# Designing an antibody Fv against the UPF0102 protein NY78_3972

The starting design is an antibody Fv modelled against the UPF0102 protein NY78_3972 from Desulfovibrionales. Nothing here has been measured at the bench: all structures and all effects on binding are computed predictions.

Target sequence: MCAKHLDFGREGEACAEALLSAKGYVVVARNFSTRGGEVDLICRDGDTLVFVEVKARQAGSLARPDEAVTPAKRRKLVRAASAYLSEQDLWDRPCRFDVVAVVSTAGRLTATHLPDAFSLEDAGPAGQLYQPW

Starting design: VH: EVQLVESGGGLVQPGRSLRLSCTASGFKFSTSLMSWVRQAPGKGLEWVAEIQSESNNYHTEYAESVKGRFTISRDDSKSIVYLQMNSLRTEDTALYYCTREDTPPGPSGGYDIENMDVWGKGTTVTVSS VL: DIQMTQSPSSVSASVGDRVTITCRASQSIINYLNWYQQKPGKAPKLLIYAADILASGVPSRFSGSGSGTDFTLTISSLQPEDFASYFCQQVLSYPVTFGGGTKVEME

Predicted starting complex, target first:
Amino acid sequence: MCAKHLDFGREGEACAEALLSAKGYVVVARNFSTRGGEVDLICRDGDTLVFVEVKARQAGSLARPDEAVTPAKRRKLVRAASAYLSEQDLWDRPCRFDVVAVVSTAGRLTATHLPDAFSLEDAGPAGQLYQPW
Amino acid sequence: EVQLVESGGGLVQPGRSLRLSCTASGFKFSTSLMSWVRQAPGKGLEWVAEIQSESNNYHTEYAESVKGRFTISRDDSKSIVYLQMNSLRTEDTALYYCTREDTPPGPSGGYDIENMDVWGKGTTVTVSS
Amino acid sequence: DIQMTQSPSSVSASVGDRVTITCRASQSIINYLNWYQQKPGKAPKLLIYAADILASGVPSRFSGSGSGTDFTLTISSLQPEDFASYFCQQVLSYPVTFGGGTKVEME
Repeated sequence: MCAKHLDFGREGEACAEALLSAKGYVVVARNFSTRGGEVDLICRDGDTLVFVEVKARQAGSLARPDEAVTPAKRRKLVRAASAYLSEQDLWDRPCRFDVVAVVSTAGRLTATHLPDAFSLEDAGPAGQLYQPW
Repeated sequence: EVQLVESGGGLVQPGRSLRLSCTASGFKFSTSLMSWVRQAPGKGLEWVAEIQSESNNYHTEYAESVKGRFTISRDDSKSIVYLQMNSLRTEDTALYYCTREDTPPGPSGGYDIENMDVWGKGTTVTVSS
Repeated sequence: DIQMTQSPSSVSASVGDRVTITCRASQSIINYLNWYQQKPGKAPKLLIYAADILASGVPSRFSGSGSGTDFTLTISSLQPEDFASYFCQQVLSYPVTFGGGTKVEME
């Protein structure tokens, strides 16, 4: 990991936030971390809580991983979401997990929003217990 | 047999340093979350520090009471976890346990619920003038 | 920081008694609660993880219950080897914290 990725990551999150805000989402938390879990952005889309993973990379990079969220990352996102829902007493709210892919092209950041990237049921063997939805 | 063996404790004066070692055997050390927990004489348990595996970038966390003075580290090739303790104070006097934390998926929907399923016998640190 | 408050701090009991120990978290920890047993001069031993799951080899007279902020460890019929100190632990958030302990003593 290098300083370029750290700078790009901070700018990428700001880009993602701007995109989601333009869609009418309200950001309620940034860089929420718990033991064993982390979420880049937590937003509201109406009554729905949206837990957002931001993936950022430079255009032309030889490393162009799929935008899919790995099983390990899904477990971390779900753990962070569970902690947030408990802290805020929001277990009765619908929840969703989204990805925002941010690519740098000629110094400009562009973001693509991938809503509903996975469900709690997809997070692992015991994922069925969090919410009725 | 899964085993953790601590060493490096002793009697030291305030302001001095000690390095504790914990040698692990009988399990895959390189993928394990390792921690230090201390217990002052006649007192309860206090979590001190943890270090995660390489897959979690060796992330470390510390209790506020030791932050800036203690450093946890690991050597996966030797299956050893260390606790470097600098600027020791009398309140650091305790029996120091090395622990392995298991991180099973939670059956009730919580993922990666850590628990300390293996403990060493501990090594005693006494900080006294 | 999440404070873990155990009660009682000690209990005197006889073999065969039902013993109940409580642990209260200062904020919700969902089910991220473990219980440990510590006999004098020994290292702690995991009894229960995730609030209600018995660790391997733990007798069925031990049970855990609760979620959110209020948790209970129950020993349904106390045995001589159960005289020990018991600690709860939350593992949801840093710093990881233990309760102050409950000492179960022979009456």

Binder residues carry H: for the heavy chain or L: for the light chain, and target residues have no prefix. Numbering runs sequentially along each chain and follows no antibody scheme.

The Fv sits across a target loop bearing R35 and a helix that includes V78, R79, S82 and A83. H:E50 in CDR-H2 and H:E101 and H:E114 in CDR-H3 form salt bridges with R35, while L:Y94 and L:V96 in CDR-L3 rest against it. R79 pairs with H:E114, lies against L:Y32, and shares backbone hydrogen bonds with H:D112 and L:V91. Further along the helix, L:I30 meets S82 and L:L92 meets A83. H:G110 and H:Y111 reach Y130, near the target's C-terminus.

## The R35 loop and the C-terminal stretch

Trial 1 is H:E101D + L:V91D + L:Y94E. In the starting design, H:E101 forms a salt bridge with R35, L:V91 makes a backbone hydrogen bond to R79, and the L:Y94 ring lies against R35.

As far as binding the target goes, the combination is predicted to be detrimental, and the starting design stays. The variant cannot be placed reliably, so its contacts are unknown. Extra acid might seem to suit two arginines, but shortening a bridging side chain and crowding carboxylates into former packing sites may cost more than the charge returns.

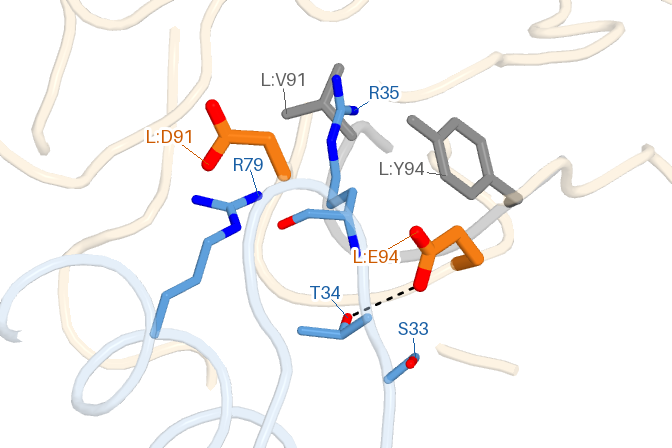
L:Y94E and L:V91D beside T34, R35 and R79, with old side chains in gray, new ones in orange and target residues in blue. These views use one predicted model apiece and draw its polar contacts as dashes; only those that persist from model to model count as bonds in the text.

Trial 2 is H:N56K + H:G110L + H:Y111F + L:Q27N. H:N56 only grazes K76, as L:Q27 does E87. H:G110 makes a backbone hydrogen bond to Y130, and H:Y111 sits against V78, A126 and Y130.

In the model, this variant looks like a better binder than the start, and it becomes the best design so far. H:L110 rests on A123 and A126, and H:F111 on V78 and R79. L:N27 hydrogen-bonds to the S86 backbone and touches S86 and D89, while its neighbour L:S28 gains a backbone hydrogen bond to W91. H:K56 has no lasting contact. Both the added nonpolar surface in CDR-H3 and the closer fit of CDR-L1 could contribute.

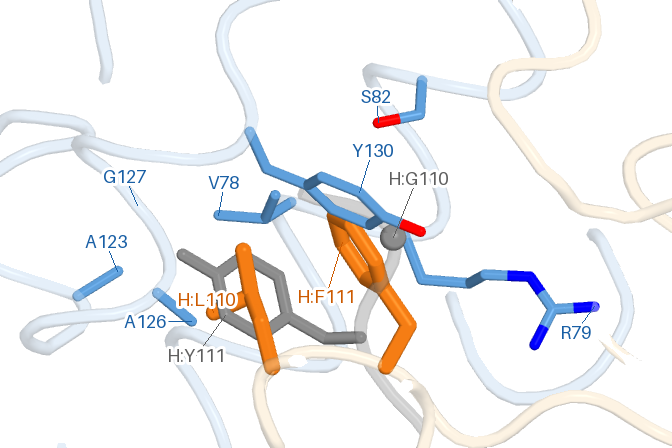
H:Y111F and H:G110L with target residues including V78, R79, A123, A126 and Y130.

Trial 3 is H:L33F + L:I30G. H:L33 lies at the fringe of R35, and L:I30 now nestles against W91, Y130 and P132.

For this variant, the interface is predicted to bind far worse, and both mutations are dropped. No dependable pose emerges. Glycine removes the side chain that covers a hydrophobic patch, and phenylalanine may crowd the surroundings of R35. Either could be responsible.

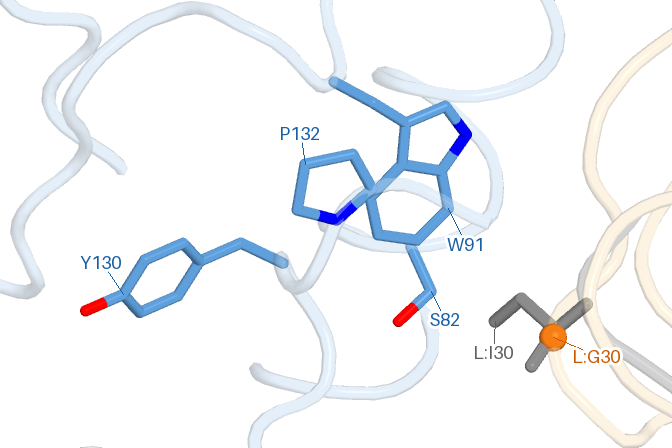
L:I30G with S82, W91, Y130 and P132.

Trial 4 is L:L92E + L:Y94R. L:L92 lies on S82 and A83 and makes a backbone hydrogen bond to T34, while L:Y94 covers T34 and R35.

The computed binding outcome, compared with the best design so far, is a large loss, and the pair is set aside. The model settles on no clear binding mode. Plausibly, glutamate is poorly accommodated against the small, uncharged S82 and A83, and the new arginine repels R35.

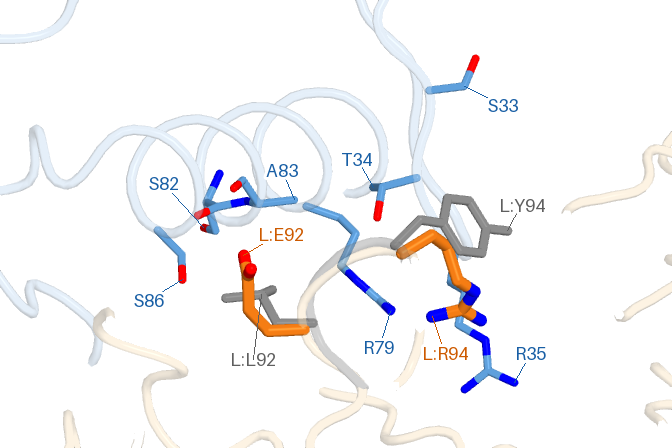
L:L92E and L:Y94R laid onto the earlier design's pose, near T34, R35, S82 and A83.

## The arginines and the helix face

Trial 5 is H:E50D + L:Y32F. H:E50 forms a salt bridge with R35, and the L:Y32 ring lies against R79.

For binding the target, the pair is predicted to be beneficial, and both mutations are carried forward. The shorter H:D50 still bridges to R35, and L:F32 still lies against R79. With the partners unchanged, the contacts do not explain the gain, although they suggest that the tyrosine hydroxyl is dispensable.

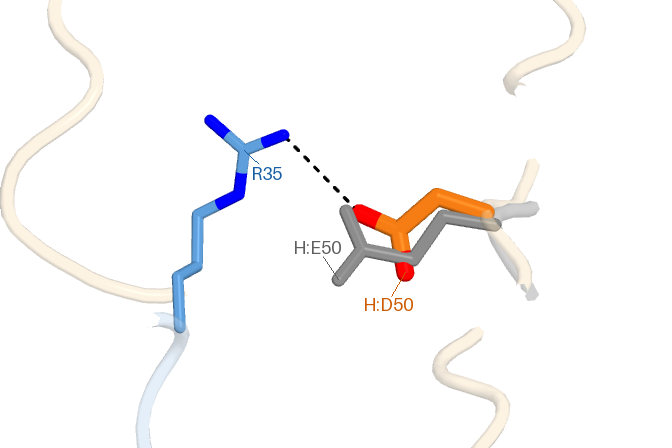
H:E50D beside R35.

Trial 6 is H:S108D + H:L110N + L:I30F + L:L92G. H:S108 brushes P125, and H:L110 now rests on A123 and Y130. L:I30 contacts W91 and P132, and L:L92 spans S82, A83 and S86.

This variant looks, by prediction, like a far worse binder than the best design so far, and it is discarded. Its position on the target is uncertain. Two packing leucines give way to a polar side chain and a glycine, which probably strips away useful nonpolar contact, though the other mutations may share the blame.

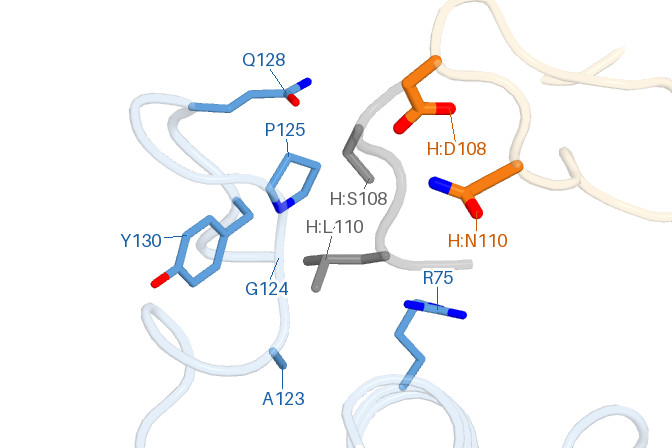
H:L110N and H:S108D superimposed on the earlier design's pose, near R75, A123, P125, Q128 and Y130.

Trial 7 is H:D50E + H:P105I. H:D50 pairs with R35, while H:P105 in CDR-H3 has no consistent contact with the target.

The modelled interface of this variant binds worse, so the best design so far stands. H:E50 keeps the salt bridge and H:I105 reaches R75, but L:S93 loses its contact with A83. That may reflect a small shift in how the Fv sits, which cannot be assigned to either mutation alone.

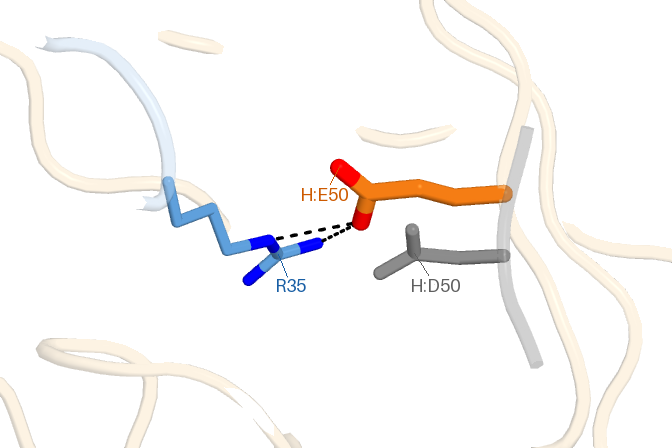
H:D50E beside R35.

Trial 8 is H:L110E + L:L92Y. H:L110 lies against A123 and Y130, and L:L92 against S82, A83 and S86.

Relative to the best design so far, the predicted outcome is a large loss, and neither mutation is kept. There is no trustworthy pose to inspect. Glutamate brings a charge to a largely nonpolar site, and tyrosine brings a hydroxyl that may find neither room nor a partner on the helix.

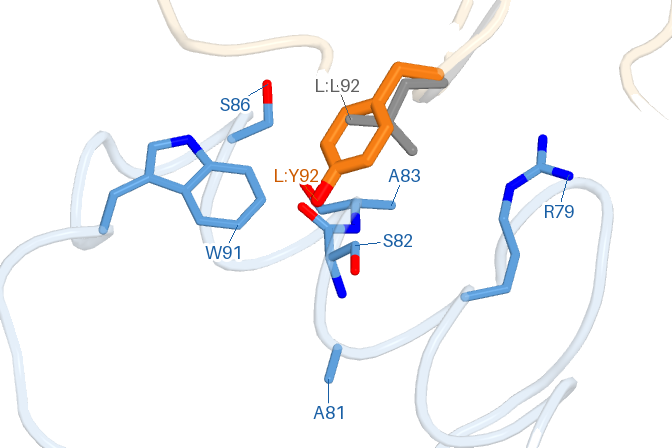
L:L92Y laid onto the earlier design's pose, near R79, S82, A83, S86 and W91.

Trial 9 is H:E101K + H:P107A + L:V91S + L:L92T. H:E101 bridges to R35, and H:P107 has no regular partner. L:V91 makes its backbone hydrogen bond to R79, and L:L92 covers S82, A83 and S86.

As far as binding goes, the set is expected to be strongly detrimental, and it is dropped. The complex is too uncertain to yield contacts. A likely cause is the lysine, which turns attraction to R35 into repulsion, but the smaller, more polar CDR-L3 residues may also weaken the packing.

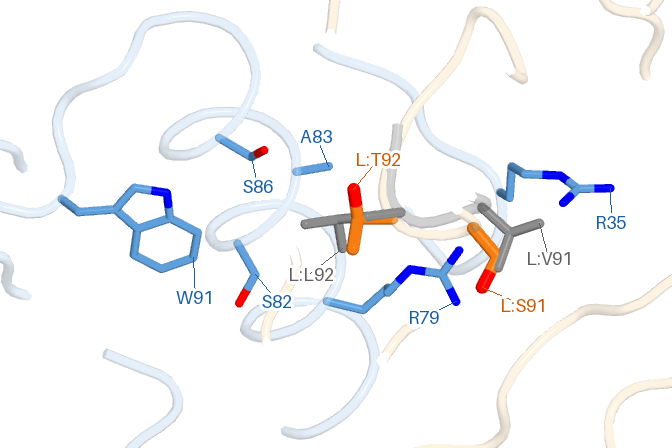
L:L92T and L:V91S superimposed on the earlier design's pose, near R35, R79, S82, A83 and S86.

Trial 10 is H:E101K + L:I29Y. H:E101 pairs with R35, and L:I29 makes only glancing contact with S86.

The variant is modelled as a far worse binder than the best design so far and is not kept. Again it has no reliable placement. The charge reversal shared with trial 9 adds to the suspicion that R35 needs an acid here, although a bulky tyrosine could also distort CDR-L1.

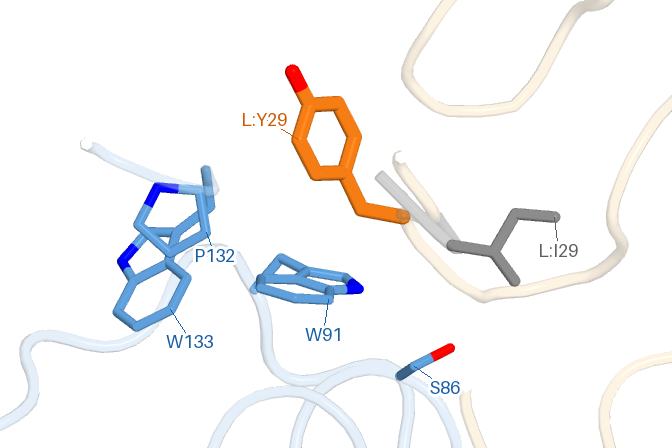
L:I29Y laid onto the earlier design's pose, near S86, W91, P132 and W133.

## Along the helix, from R75 to the W91 patch

Trial 11 is H:G109I + L:L92F. H:G109 skims R75 and P125, and L:L92 sits on S82, A83 and S86.

For this variant, the interface is predicted to bind better, making it the best design so far. L:F92 lies on S82 and A83 and makes a backbone hydrogen bond to R79, and L:V91 gains one to R35. H:I109 only grazes R75. Meanwhile H:L110 leaves Y130, and L:N27 no longer rests against S86 and D89. The phenyl ring may seat CDR-L3 so that its backbone meets the arginines more favorably, outweighing those losses.

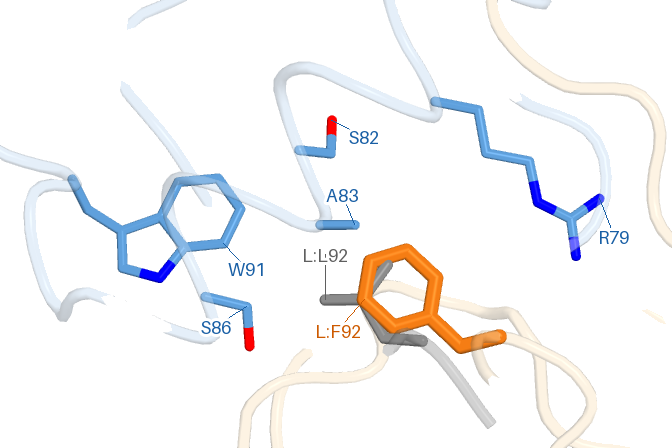
L:L92F with R79, S82, A83, S86 and W91.

Trial 12 is H:D50E + H:I109G + L:I30V, which includes two returns to starting residues. H:D50 bridges to R35, H:I109 brushes R75, and L:I30 rests on W91.

The computed outcome against the best design so far is a gain in binding, and all three mutations are carried forward. H:E50 holds the salt bridge, H:G109 lightly touches R75, A123 and P125, and L:V30 lies against Y130 and P132. Valine may fit this patch more neatly, or glycine may relax CDR-H3. Since H:D50E appears in both a loss and a gain, neither acid is clearly preferred there.

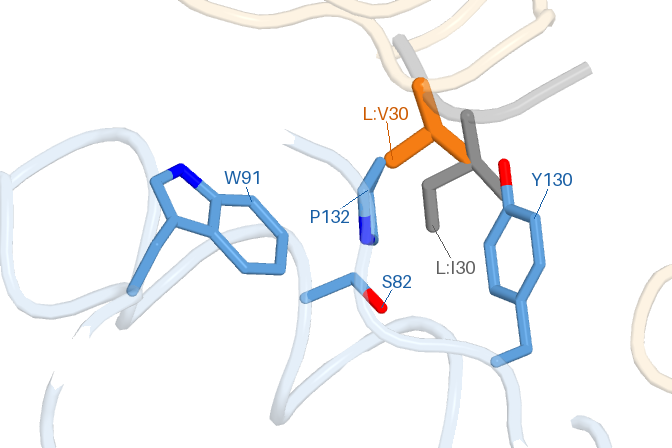
L:I30V with S82, W91, Y130 and P132.

Trial 13 is H:P105I alone. The proline makes no sustained contact with the target.

For binding, this mutation is predicted to be beneficial, and it joins the best design so far. H:I105 lies against R75, while H:F111 gives up a contact with S82. Isoleucine probably exploits the aliphatic part of the arginine, and removing proline may let the loop adjust. The same mutation is part of the loss in trial 7, so that result presumably reflects its companion mutation or the different background.

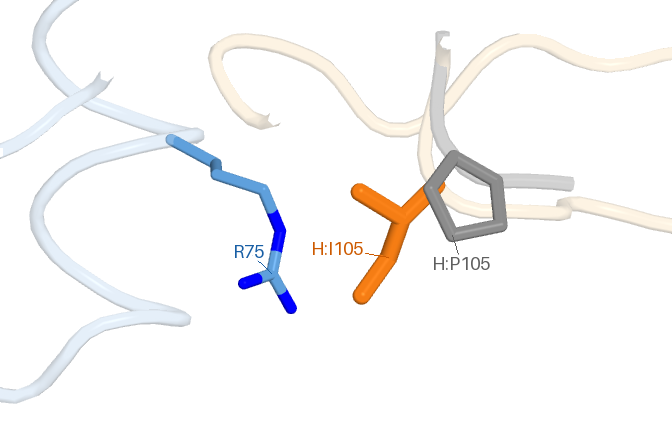
H:P105I beside R75.

## Where the light chain meets R79 and R35

Trial 14 is L:F32Y, a return to the starting residue. L:F32 lies against R79.

In the model, this variant looks like a worse binder than the best design so far, and phenylalanine stays. L:Y32 still meets R79, but H:F111 loses contact with R79 and L:V96 with R35. The only chemical difference is a hydroxyl, which may disturb the close packing around the arginines. This suggests that L:Y32F contributes to the gain in trial 5.

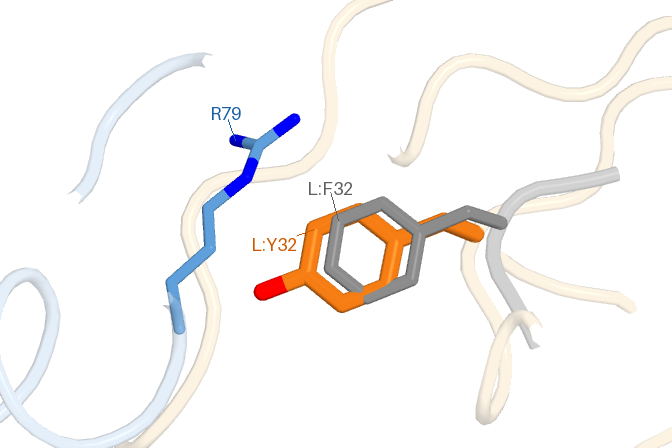
L:F32Y beside R79.

Trial 15 is L:F92L, also a return to the starting residue. L:F92 covers S82 and A83 and makes a backbone hydrogen bond to R79.

With leucine, the interface is predicted to bind far worse, and the mutation is rejected. L:L92 still touches S82 and A83, but its backbone hydrogen bond goes to T34. L:S93 picks up E87 and L:Y94 picks up T34, while L:V91 loses its hydrogen bond to R35 and H:D112 its packing against R75. This single change supports the idea that the ring positions CDR-L3 as a whole.

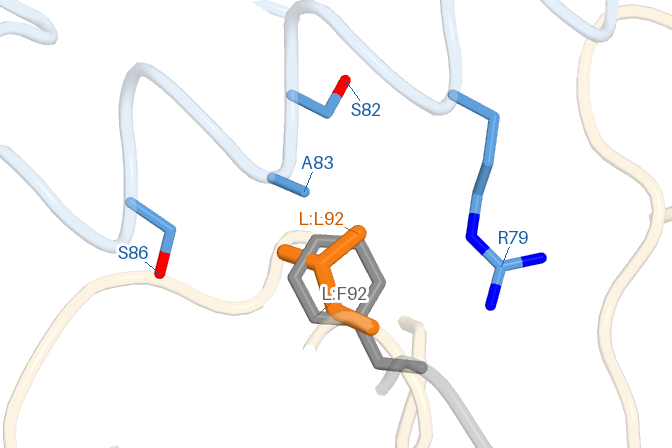
L:F92L with R79, S82, A83 and S86.

Trial 16 is H:E114K + L:F92Y + L:V96D. H:E114 lies against R35 and forms salt bridges with both R35 and R79. L:F92 contacts R79, S82 and A83, and L:V96 flanks R35.

Compared with the best design so far, the expected binding outcome is a large loss, and none of the mutations is kept. The model finds no convincing pose. Lysine between two arginines is probably repelled, and the added hydroxyl and carboxylate may be costly to bury.

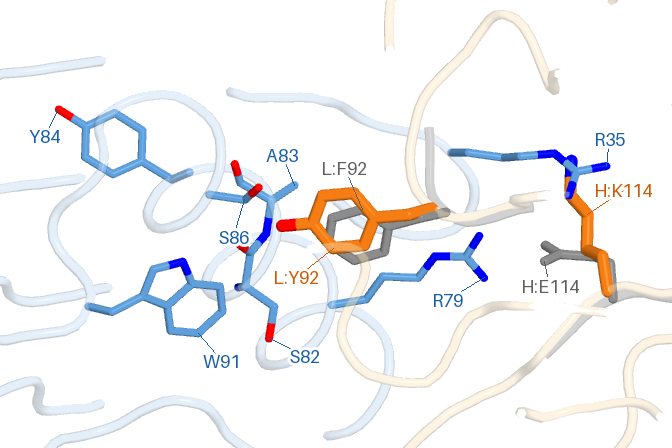
L:F92Y and H:E114K laid onto the earlier design's pose, near R35, R79, S82 and A83.

## The interface as a whole

The overall best design comes from trial 13. It has a confidently modelled interface and is predicted to bind far better than the start, from which it differs by H:N56K + H:P105I + H:G110L + H:Y111F + L:Q27N + L:I30V + L:Y32F + L:L92F.

Final design: VH: EVQLVESGGGLVQPGRSLRLSCTASGFKFSTSLMSWVRQAPGKGLEWVAEIQSESKNYHTEYAESVKGRFTISRDDSKSIVYLQMNSLRTEDTALYYCTREDTPIGPSGLFDIENMDVWGKGTTVTVSS VL: DIQMTQSPSSVSASVGDRVTITCRASNSIVNFLNWYQQKPGKAPKLLIYAADILASGVPSRFSGSGSGTDFTLTISSLQPEDFASYFCQQVFSYPVTFGGGTKVEME

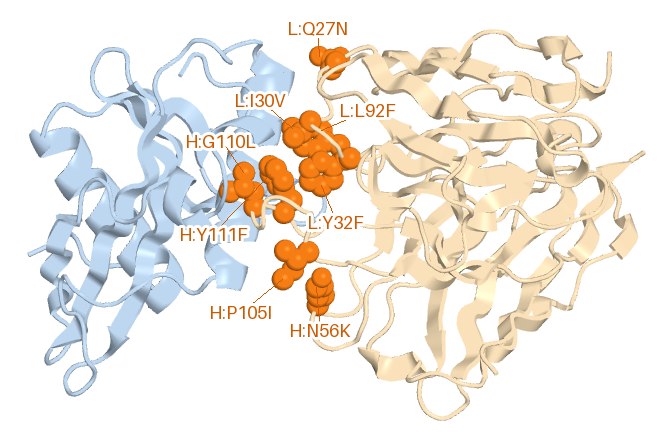
The whole final complex, with the target in pale blue, the binder in pale orange and side chains that differ from the start as orange spheres.

The predictions favor a binder that meets the target's arginines with both acids and nonpolar surfaces. Glutamates at H:101 and H:114 and either acid at H:50 surround R35, with L:Y94 and L:V96 alongside. H:E114 also pairs with R79, and H:D112 with R75.

The clearest preferences, each isolated by a single mutation, are phenylalanine over leucine at L:92 on S82 and A83, phenylalanine over tyrosine at L:32 on R79, and isoleucine over proline at H:105 on R75. Combined mutations give less direct support for leucine at H:110 near A123 and L129, phenylalanine at H:111 on V78 and R79, and a branched aliphatic residue at L:30 against W91 and Y130.

The predictions disfavor positive charges beside R35 and R79, extra acids in place of the CDR-L3 packing residues, and glycine or polar side chains at L:30, L:92 and H:110, although these warnings all come from mutations made in combination.